# Nanobody substitutions against Baculoviral IAP repeat-containing protein 5

The target is isoform 2 of Baculoviral IAP repeat-containing protein 5.

Target sequence: MGAPALPQIWQLYLKNYRIATFKNWPFLEDCACTPERMAEAGFIHCPTENEPDLAQCFFCFKELEGWEPDDNPIEEHRKHSPGCAFLTVKKQMEELTVSEFLKLDRQRAKNKIVCMIENKD

Starting nanobody, numbered sequentially along the chain: ELQLVESGGGLVQAGGSLTVSCAASGFTVSTVVMGWSRQAPGKERELVAYIFVSGITLYEDTVKGRFTISRDNAKNTLYLQMNSLKPEDTAMYYCARVDTETGPFEYWGQGTQVTVSG

Here is the predicted structure of the unmutated complex.
Amino acid sequence: MGAPALPQIWQLYLKNYRIATFKNWPFLEDCACTPERMAEAGFIHCPTENEPDLAQCFFCFKELEGWEPDDNPIEEHRKHSPGCAFLTVKKQMEELTVSEFLKLDRQRAKNKIVCMIENKD
Amino acid sequence: ELQLVESGGGLVQAGGSLTVSCAASGFTVSTVVMGWSRQAPGKERELVAYIFVSGITLYEDTVKGRFTISRDNAKNTLYLQMNSLKPEDTAMYYCARVDTETGPFEYWGQGTQVTVSG
């Protein structure tokens, strides 16, 4: 049985769905970059054949690899993508109004378009 | 073929309650984000509520605490239970499916009219 398909993009606003993307992640215990802490920082696991520890923020689409056990995922995210609005959201998803959520998601959609343009070039 | 059919609207007194329904065909409501919007005469369409695949619900402030979005997966039907209705809730109510992969893309039916008399 293969790995499950990635959750729908709006499900990725929930930490539990991000945690579920981490399959065969090597840093499970006694590490700073556990799946739970990676997900808390906004990351999903996006492994490739050559990049088995490739992780991507679901919101800003920044990709990071070469993780070490003592890496702090929130600090790495902030260092490499300081403009990511997900890092500044203080409310839980359930506490947002529909308008607040859509404002946030318009930013994510813009980030996806920028990411797609940069990768094509 | 995707179809959304709203029903259950009508005339109701202020302070009353009403449930509107949205029957879906061509897809399964529990596998996508579903929502309700409304449009009053002379106003822009306003988003009212979403229900996510996970079952989490979001509301606009204007309806929070009074309205409840739900779904019945066996009937493939979306509901909006509206309590403590106000004349300001008078609008055409539309059910929507959201395509989150390419950006918000909502499917709209013909709507169901809710009229709240003062």

All structures and changes in binding described here are computational predictions, and none has been checked by experiment.

1. What does T100D do in the nanobody's CDR3? Predicted affinity stays about the same, and the starting design is kept. Thr100 rests against the target's Trp10, whereas Asp100 lies against the target's Gln8. Trading an aromatic neighbour for a polar one appears to be a roughly even exchange.

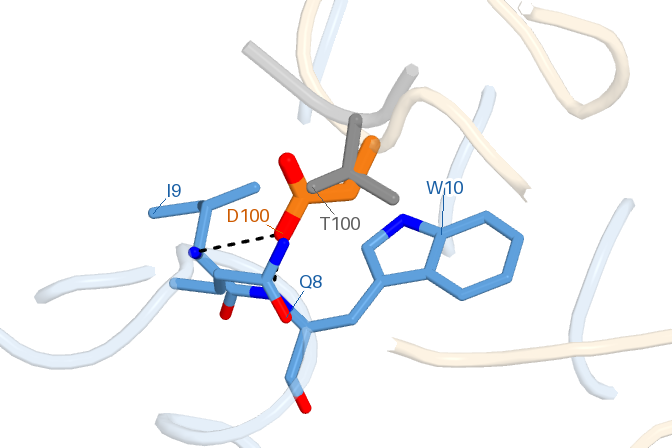
T100D beside target Gln8, Ile9 and Trp10, with the old side chain in gray, the new one in orange and target residues in blue. These views use one predicted model apiece and draw its polar contacts as dashes; the text follows the consensus of the predictions, so the two can differ.

2. How does S54D, in CDR2, affect binding? The modelled interaction gets weaker, so Ser54 stays. Serine contacts the target's Tyr17, while aspartate meets the target's Leu14 instead. Placing a charge beside that hydrophobic side chain may cost more than is gained from a new contact between binder Leu58 and target Leu96.

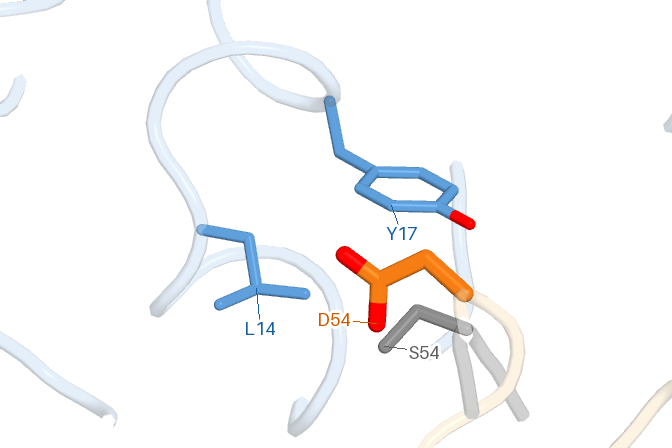
S54D with target Leu14 and Tyr17.

3. What happens when F52Y adds a hydroxyl to a CDR2 ring? The candidate is predicted to bind much more weakly and is set aside. Phe52 sits among the target's Trp10, Met93 and Phe101, but the tyrosine variant cannot be placed reliably on the target. This hydrophobic cluster may offer neither room nor a hydrogen-bond partner for the hydroxyl.

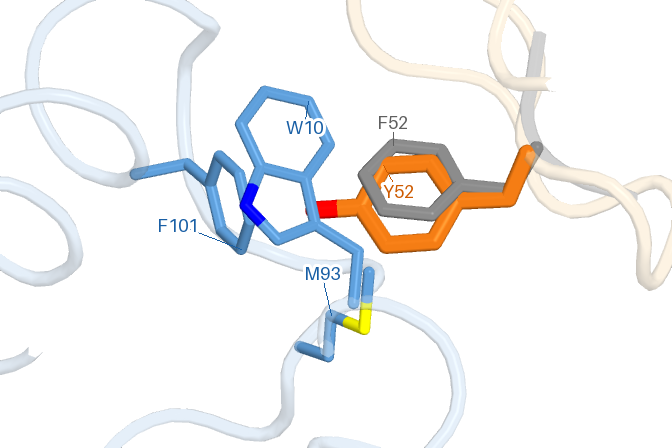
F52Y laid onto the earlier design's pose, with target Trp10, Met93 and Phe101.

4. How does the CDR2 pair F52Y+Y59F fare? Predicted affinity decreases sharply, and neither substitution is kept. In the starting design, Phe52 occupies the hydrophobic cluster and Tyr59 forms a backbone-to-backbone hydrogen bond with target Val98. The candidate has no dependable binding geometry, and F52Y, which causes a large loss alone, is probably enough to explain this.

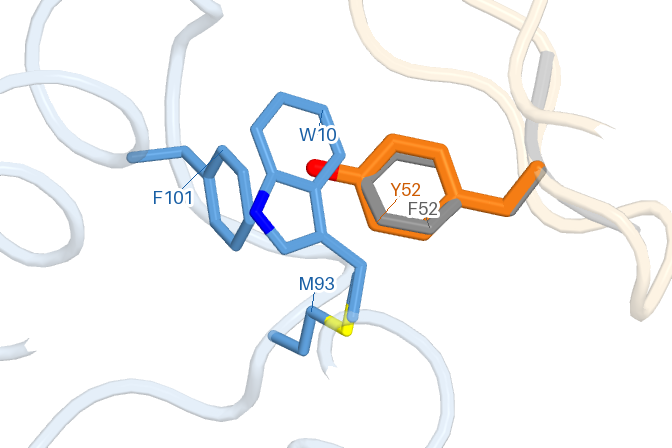
F52Y from this pair, overlaid on the earlier pose beside target Trp10, Met93 and Phe101.

5. What comes of I56K+T100W, spanning CDR2 and CDR3? The modelled interaction gets far weaker, leaving the starting design in place. Ile56 contacts target Leu14 and Glu94, and Thr100 contacts target Trp10, but where their replacements would sit is uncertain. Lysine may suit the leucine poorly, or tryptophan may be too bulky; the pair does not separate these possibilities.

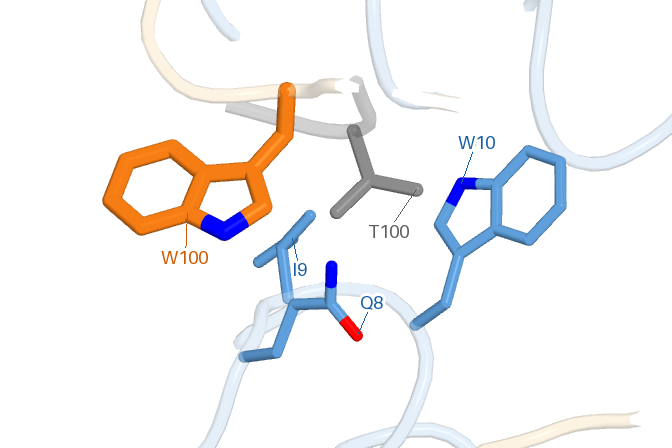
T100W superimposed on the earlier pose, with target Gln8, Ile9 and Trp10.

6. What is the effect of T102F in CDR3? This candidate is predicted to bind more tightly and becomes the best design so far. Thr102 has no lasting contact with the target, whereas Phe102 lies against Lys112 and Met116 on a target helix. The ring probably helps by covering the methionine and the hydrocarbon part of the lysine. Nearby, the backbone of binder Thr100 gains a hydrogen bond to target Arg108, and binder Pro104 meets target Leu102.

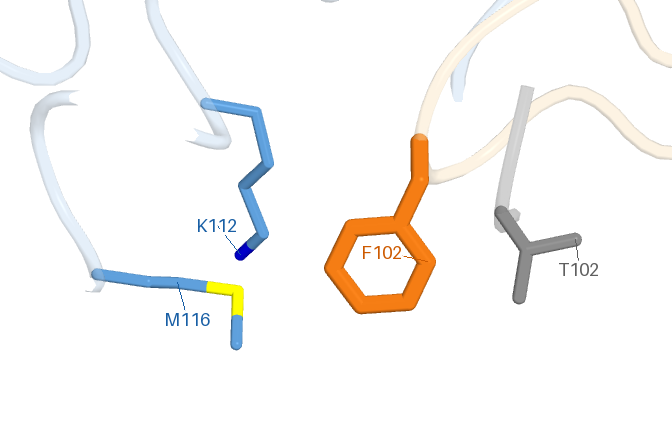
T102F with target Lys112 and Met116.

7. How does binding respond to V33T+S54K, in CDR1 and CDR2? There is a large decrease in predicted affinity, and the pair is dropped. Val33 originally touches target Trp10 and Ser54 touches target Tyr17, but the candidate yields no trustworthy complex. Added polarity beside the tryptophan, a long charged chain in place of serine, or both could be responsible.

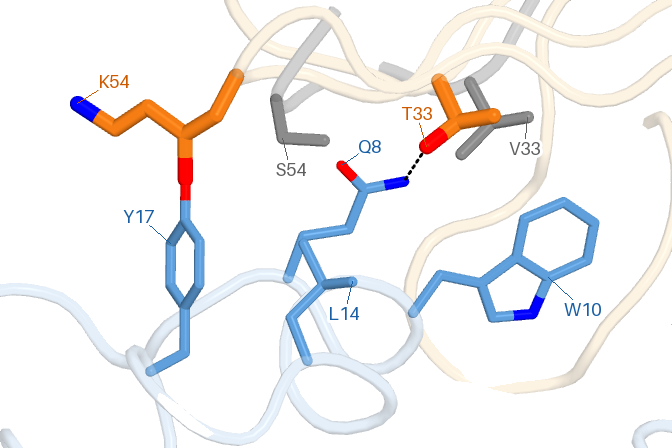
V33T+S54K with target Gln8, Trp10, Leu14 and Tyr17.

8. What follows from F52V+P104V, in CDR2 and CDR3? Predicted binding is much weaker, so both are discarded. Phe52 contacts the target's Trp10, Met93 and Phe101, and Pro104 contacts its Trp10, Leu102 and Arg106. The new contacts cannot be assigned with confidence. Valine may be too short to replace the aromatic ring, and losing proline may loosen CDR3, but neither substitution is tested alone.

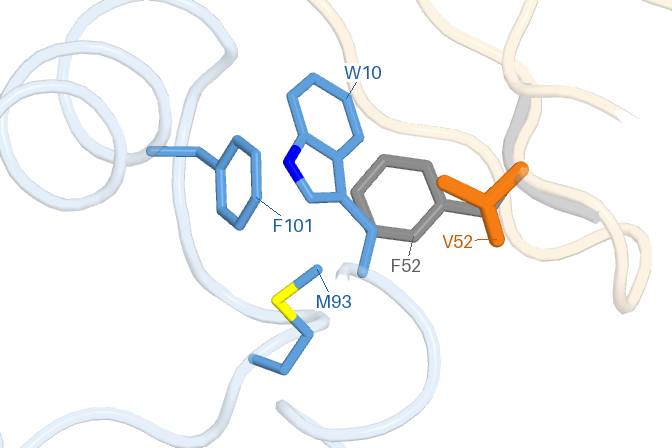
F52V laid onto the earlier pose, with target Trp10, Met93 and Phe101.

9. What does I56F change in CDR2? Predicted affinity increases, and Phe56 joins Phe102 in the best design so far. The ring keeps isoleucine's contacts with target Leu14 and Glu94 and also reaches target Met93, which suggests that it covers the hydrophobic patch more fully. Binder Ser54 gains hydrogen bonds to target Gln11, while binder Leu58 shifts from target Glu94 to Leu96.

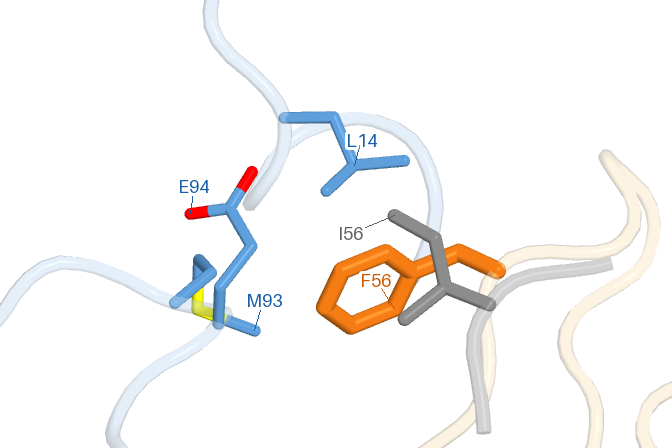
I56F with target Leu14, Met93 and Glu94.

10. How does the design respond to V53P in CDR2? The modelled interaction is about as strong as before, and the candidate is not adopted. Val53 touches target Gln8 and Gln11 and hydrogen-bonds to the latter through its backbone; proline simply rests against Gln11. Also lost are the contact of binder Phe52 with target Met93, the backbone hydrogen bond from binder Ser54 to target Gln11, and a hydrogen bond from binder Lys64 to the backbone of target Glu94. Proline's rigidity might offset these losses.

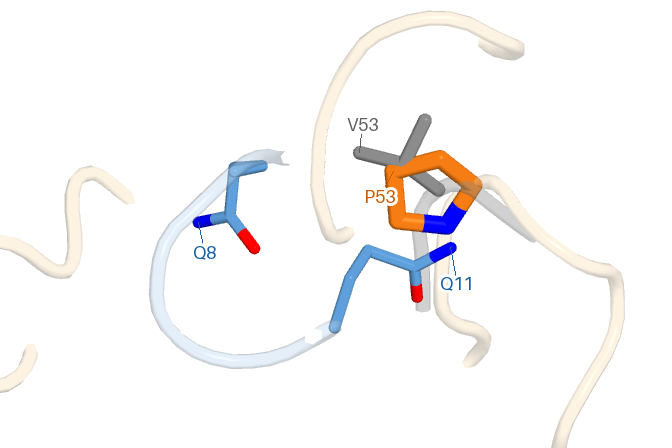
V53P with target Gln8 and Gln11.

11. What happens with F105T in CDR3? Predicted affinity is essentially unchanged, and Phe105 stays. Neither side chain makes a persistent contact with the target, which probably explains the tolerance. The hydrogen bond from binder Lys64 to target Glu94 disappears here too, without evident cost.

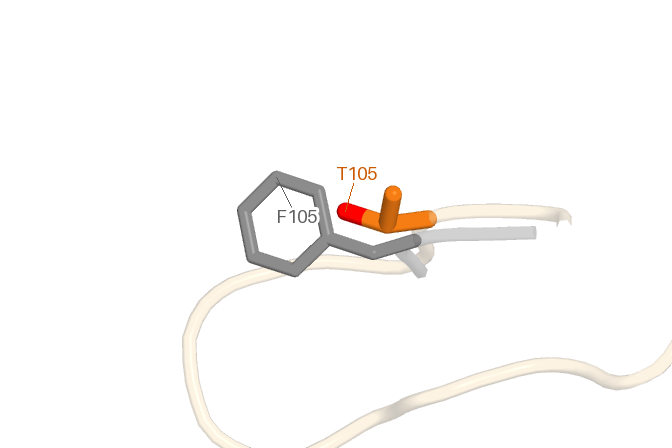
F105T, with no target residue near enough to draw.

12. What does lengthening a CDR3 side chain with D99E do? Predicted binding remains about level, so Asp99 is retained. Both residues carry a negative charge and neither engages the target steadily, so the extra methylene seems to alter little at the interface.

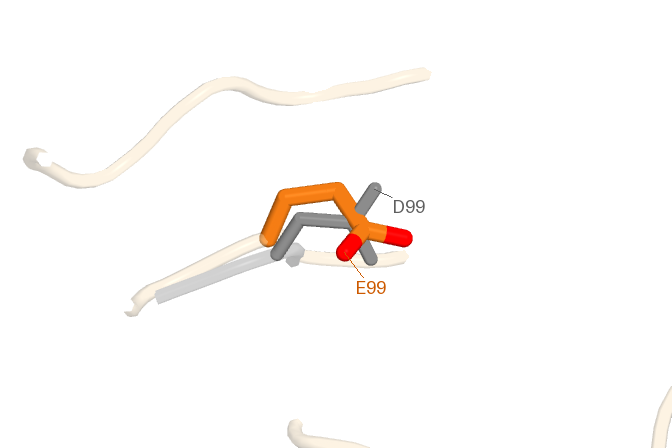
D99E, with no target residue within drawing distance.

13. How does E101Y, also in CDR3, fare? The candidate is predicted to bind far more weakly and is rejected. Glu101 forms a salt bridge with target Lys112 and a backbone hydrogen bond with target Arg108. Tyrosine gives up both and contacts target Leu6 instead. In CDR2, Phe52 loses target Met93, Val53 loses target Gln8, and Ser54 loses its backbone hydrogen bond to target Gln11, so the bulky ring may disturb the fit well beyond its own position.

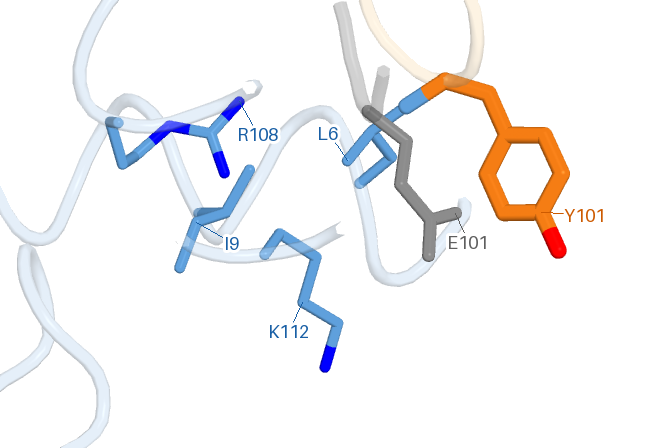
E101Y with target Leu6, Ile9, Arg108 and Lys112.

14. What about E101Q at the same position? Predicted affinity hardly moves, and Glu101 is kept. Glutamine only grazes target Lys112, the salt bridge and the hydrogen bond to target Arg108 are gone, and binder Phe102 also loses contact with that lysine. The charge therefore appears dispensable, which points to size or shape as tyrosine's problem.

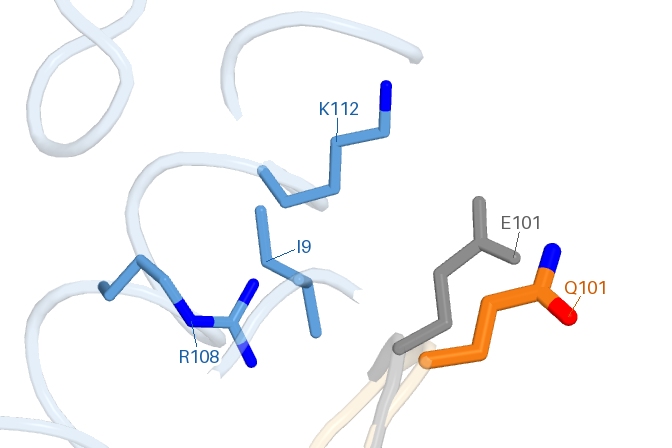
E101Q with target Ile9, Arg108 and Lys112.

15. What is the result of F52H in CDR2? The modelled interaction gets much weaker, and Phe52 remains. No reliable arrangement emerges to replace phenylalanine's contacts with target Trp10, Met93 and Phe101. Histidine is aromatic but smaller and more polar, so a ring alone seems insufficient for this cluster.

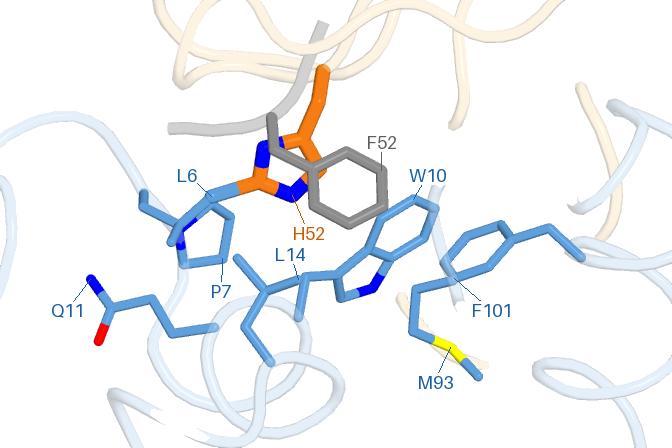
F52H with target Leu6, Pro7, Trp10, Gln11, Leu14, Met93 and Phe101.

16. How does F52L+G103L, in CDR2 and CDR3, affect binding? Predicted affinity decreases steeply, and neither is carried forward. Leu52 keeps target Trp10 but loses target Met93 and Phe101. Gly103 only brushes target Arg108 and Ala109, while Leu103 settles against that alanine. Binder Leu58 and Glu60 gain contact with target Val98, but binder Ser54 and Thr100 lose backbone hydrogen bonds and Pro104 parts from target Leu102. An underfilled cluster would fit the sensitivity of position 52, although replacing the flexible glycine may also contribute.

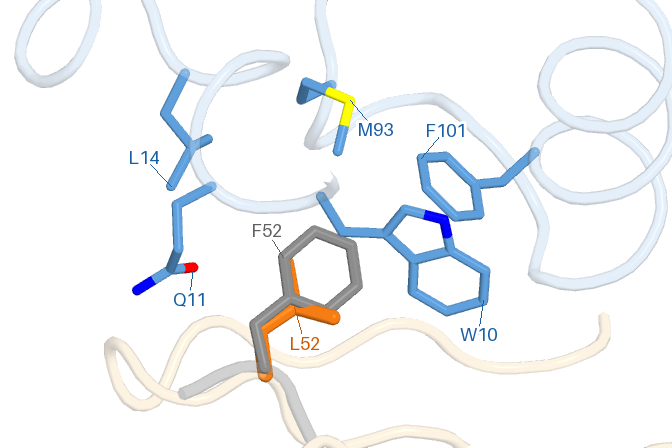
F52L with target Trp10, Gln11, Leu14, Met93 and Phe101.

17. What does V53P+E106Y do across CDR2 and CDR3? The modelled interaction gets stronger, making this the best design so far. Pro53 again keeps only a contact with target Gln11. Glu106 has no stable target partner, and Tyr106 makes just a glancing contact with target Leu102. Meanwhile, binder Leu47 loses target Val98 and Leu102, and binder Phe52 loses target Met93. Since V53P alone changes little, the gain probably comes from the tyrosine or the combination, but the contacts do not explain it.

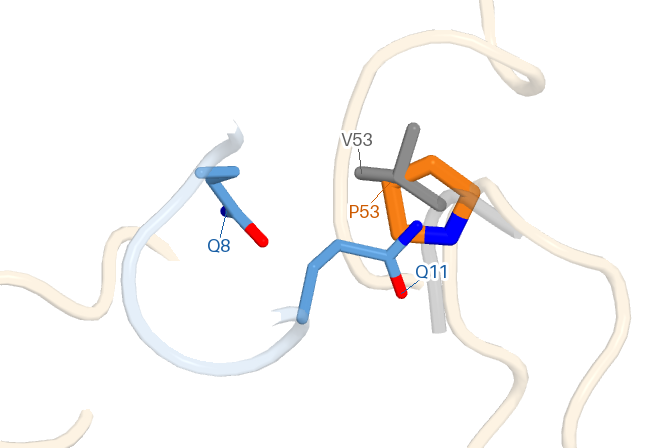
V53P from this pair, with target Gln8 and Gln11.

18. What happens when Y59F removes a hydroxyl in CDR2? The candidate is predicted to bind about as tightly as the best design so far, which stays in place. Tyr59 and Phe59 make the same backbone-to-backbone hydrogen bond with target Val98, a bond that needs no hydroxyl. This supports F52Y as the cause of the loss in candidate 4.

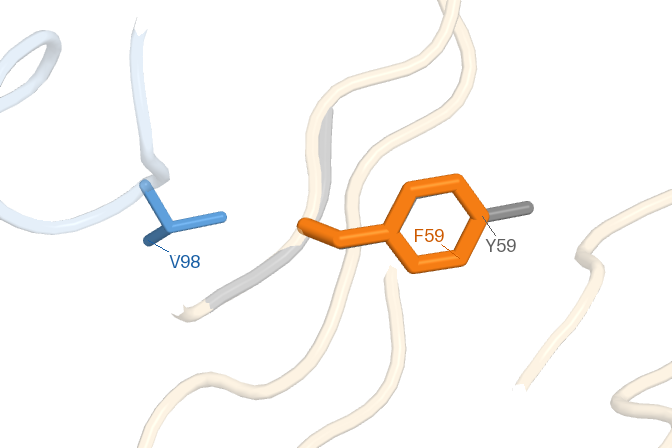
Y59F with target Val98.

The best design overall is candidate 17, which carries V53P+I56F+T102F+E106Y. It is predicted to bind much more tightly than the starting design, and its interface is modelled with confidence.

Final sequence: ELQLVESGGGLVQAGGSLTVSCAASGFTVSTVVMGWSRQAPGKERELVAYIFPSGFTLYEDTVKGRFTISRDNAKNTLYLQMNSLKPEDTAMYYCARVDTEFGPFYYWGQGTQVTVSG

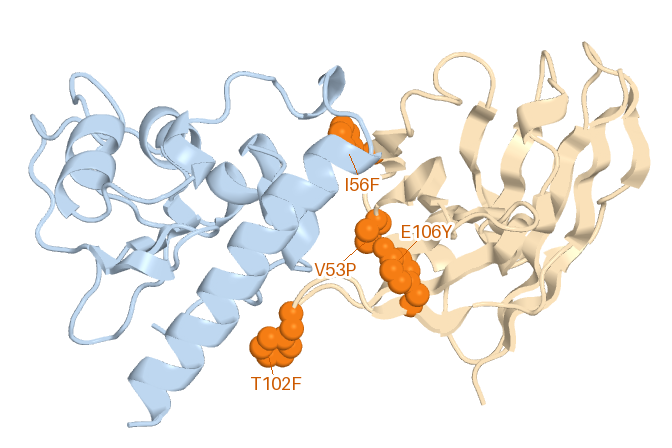
The whole final complex, with the target in pale blue, the binder in pale orange and the side chains that differ from the start as orange spheres.

Against this target, the predictions favor hydrophobic cover for Trp10 and the patch formed by Leu14, Met93 and Phe101. Binder Val33, Tyr50, Phe52, Thr100 and Pro104 surround the tryptophan. Phenylalanine is the preferred residue among those tried at binder positions 52 and 56, and also at 102, where it extends the interface to target Lys112 and Met116. Around this core, a small, neutral Ser54 hydrogen-bonds to target Gln11, the backbone of Tyr59 to target Val98, and framework Glu60 to target Ser99. Binder Pro53 and Tyr106 are favored together, for reasons that remain unclear.

The predictions allow some freedom in the binder: phenylalanine at 59, glutamate at 99, aspartate at 100, glutamine at 101 and threonine at 105 each make little difference. They argue against tyrosine or histidine at 52, aspartate at 54 and tyrosine at 101. Aliphatic residues at 52, lysine at 54 or 56, and V33T, T100W, G103L and P104V also call for caution, although their large predicted losses are seen only in pairs.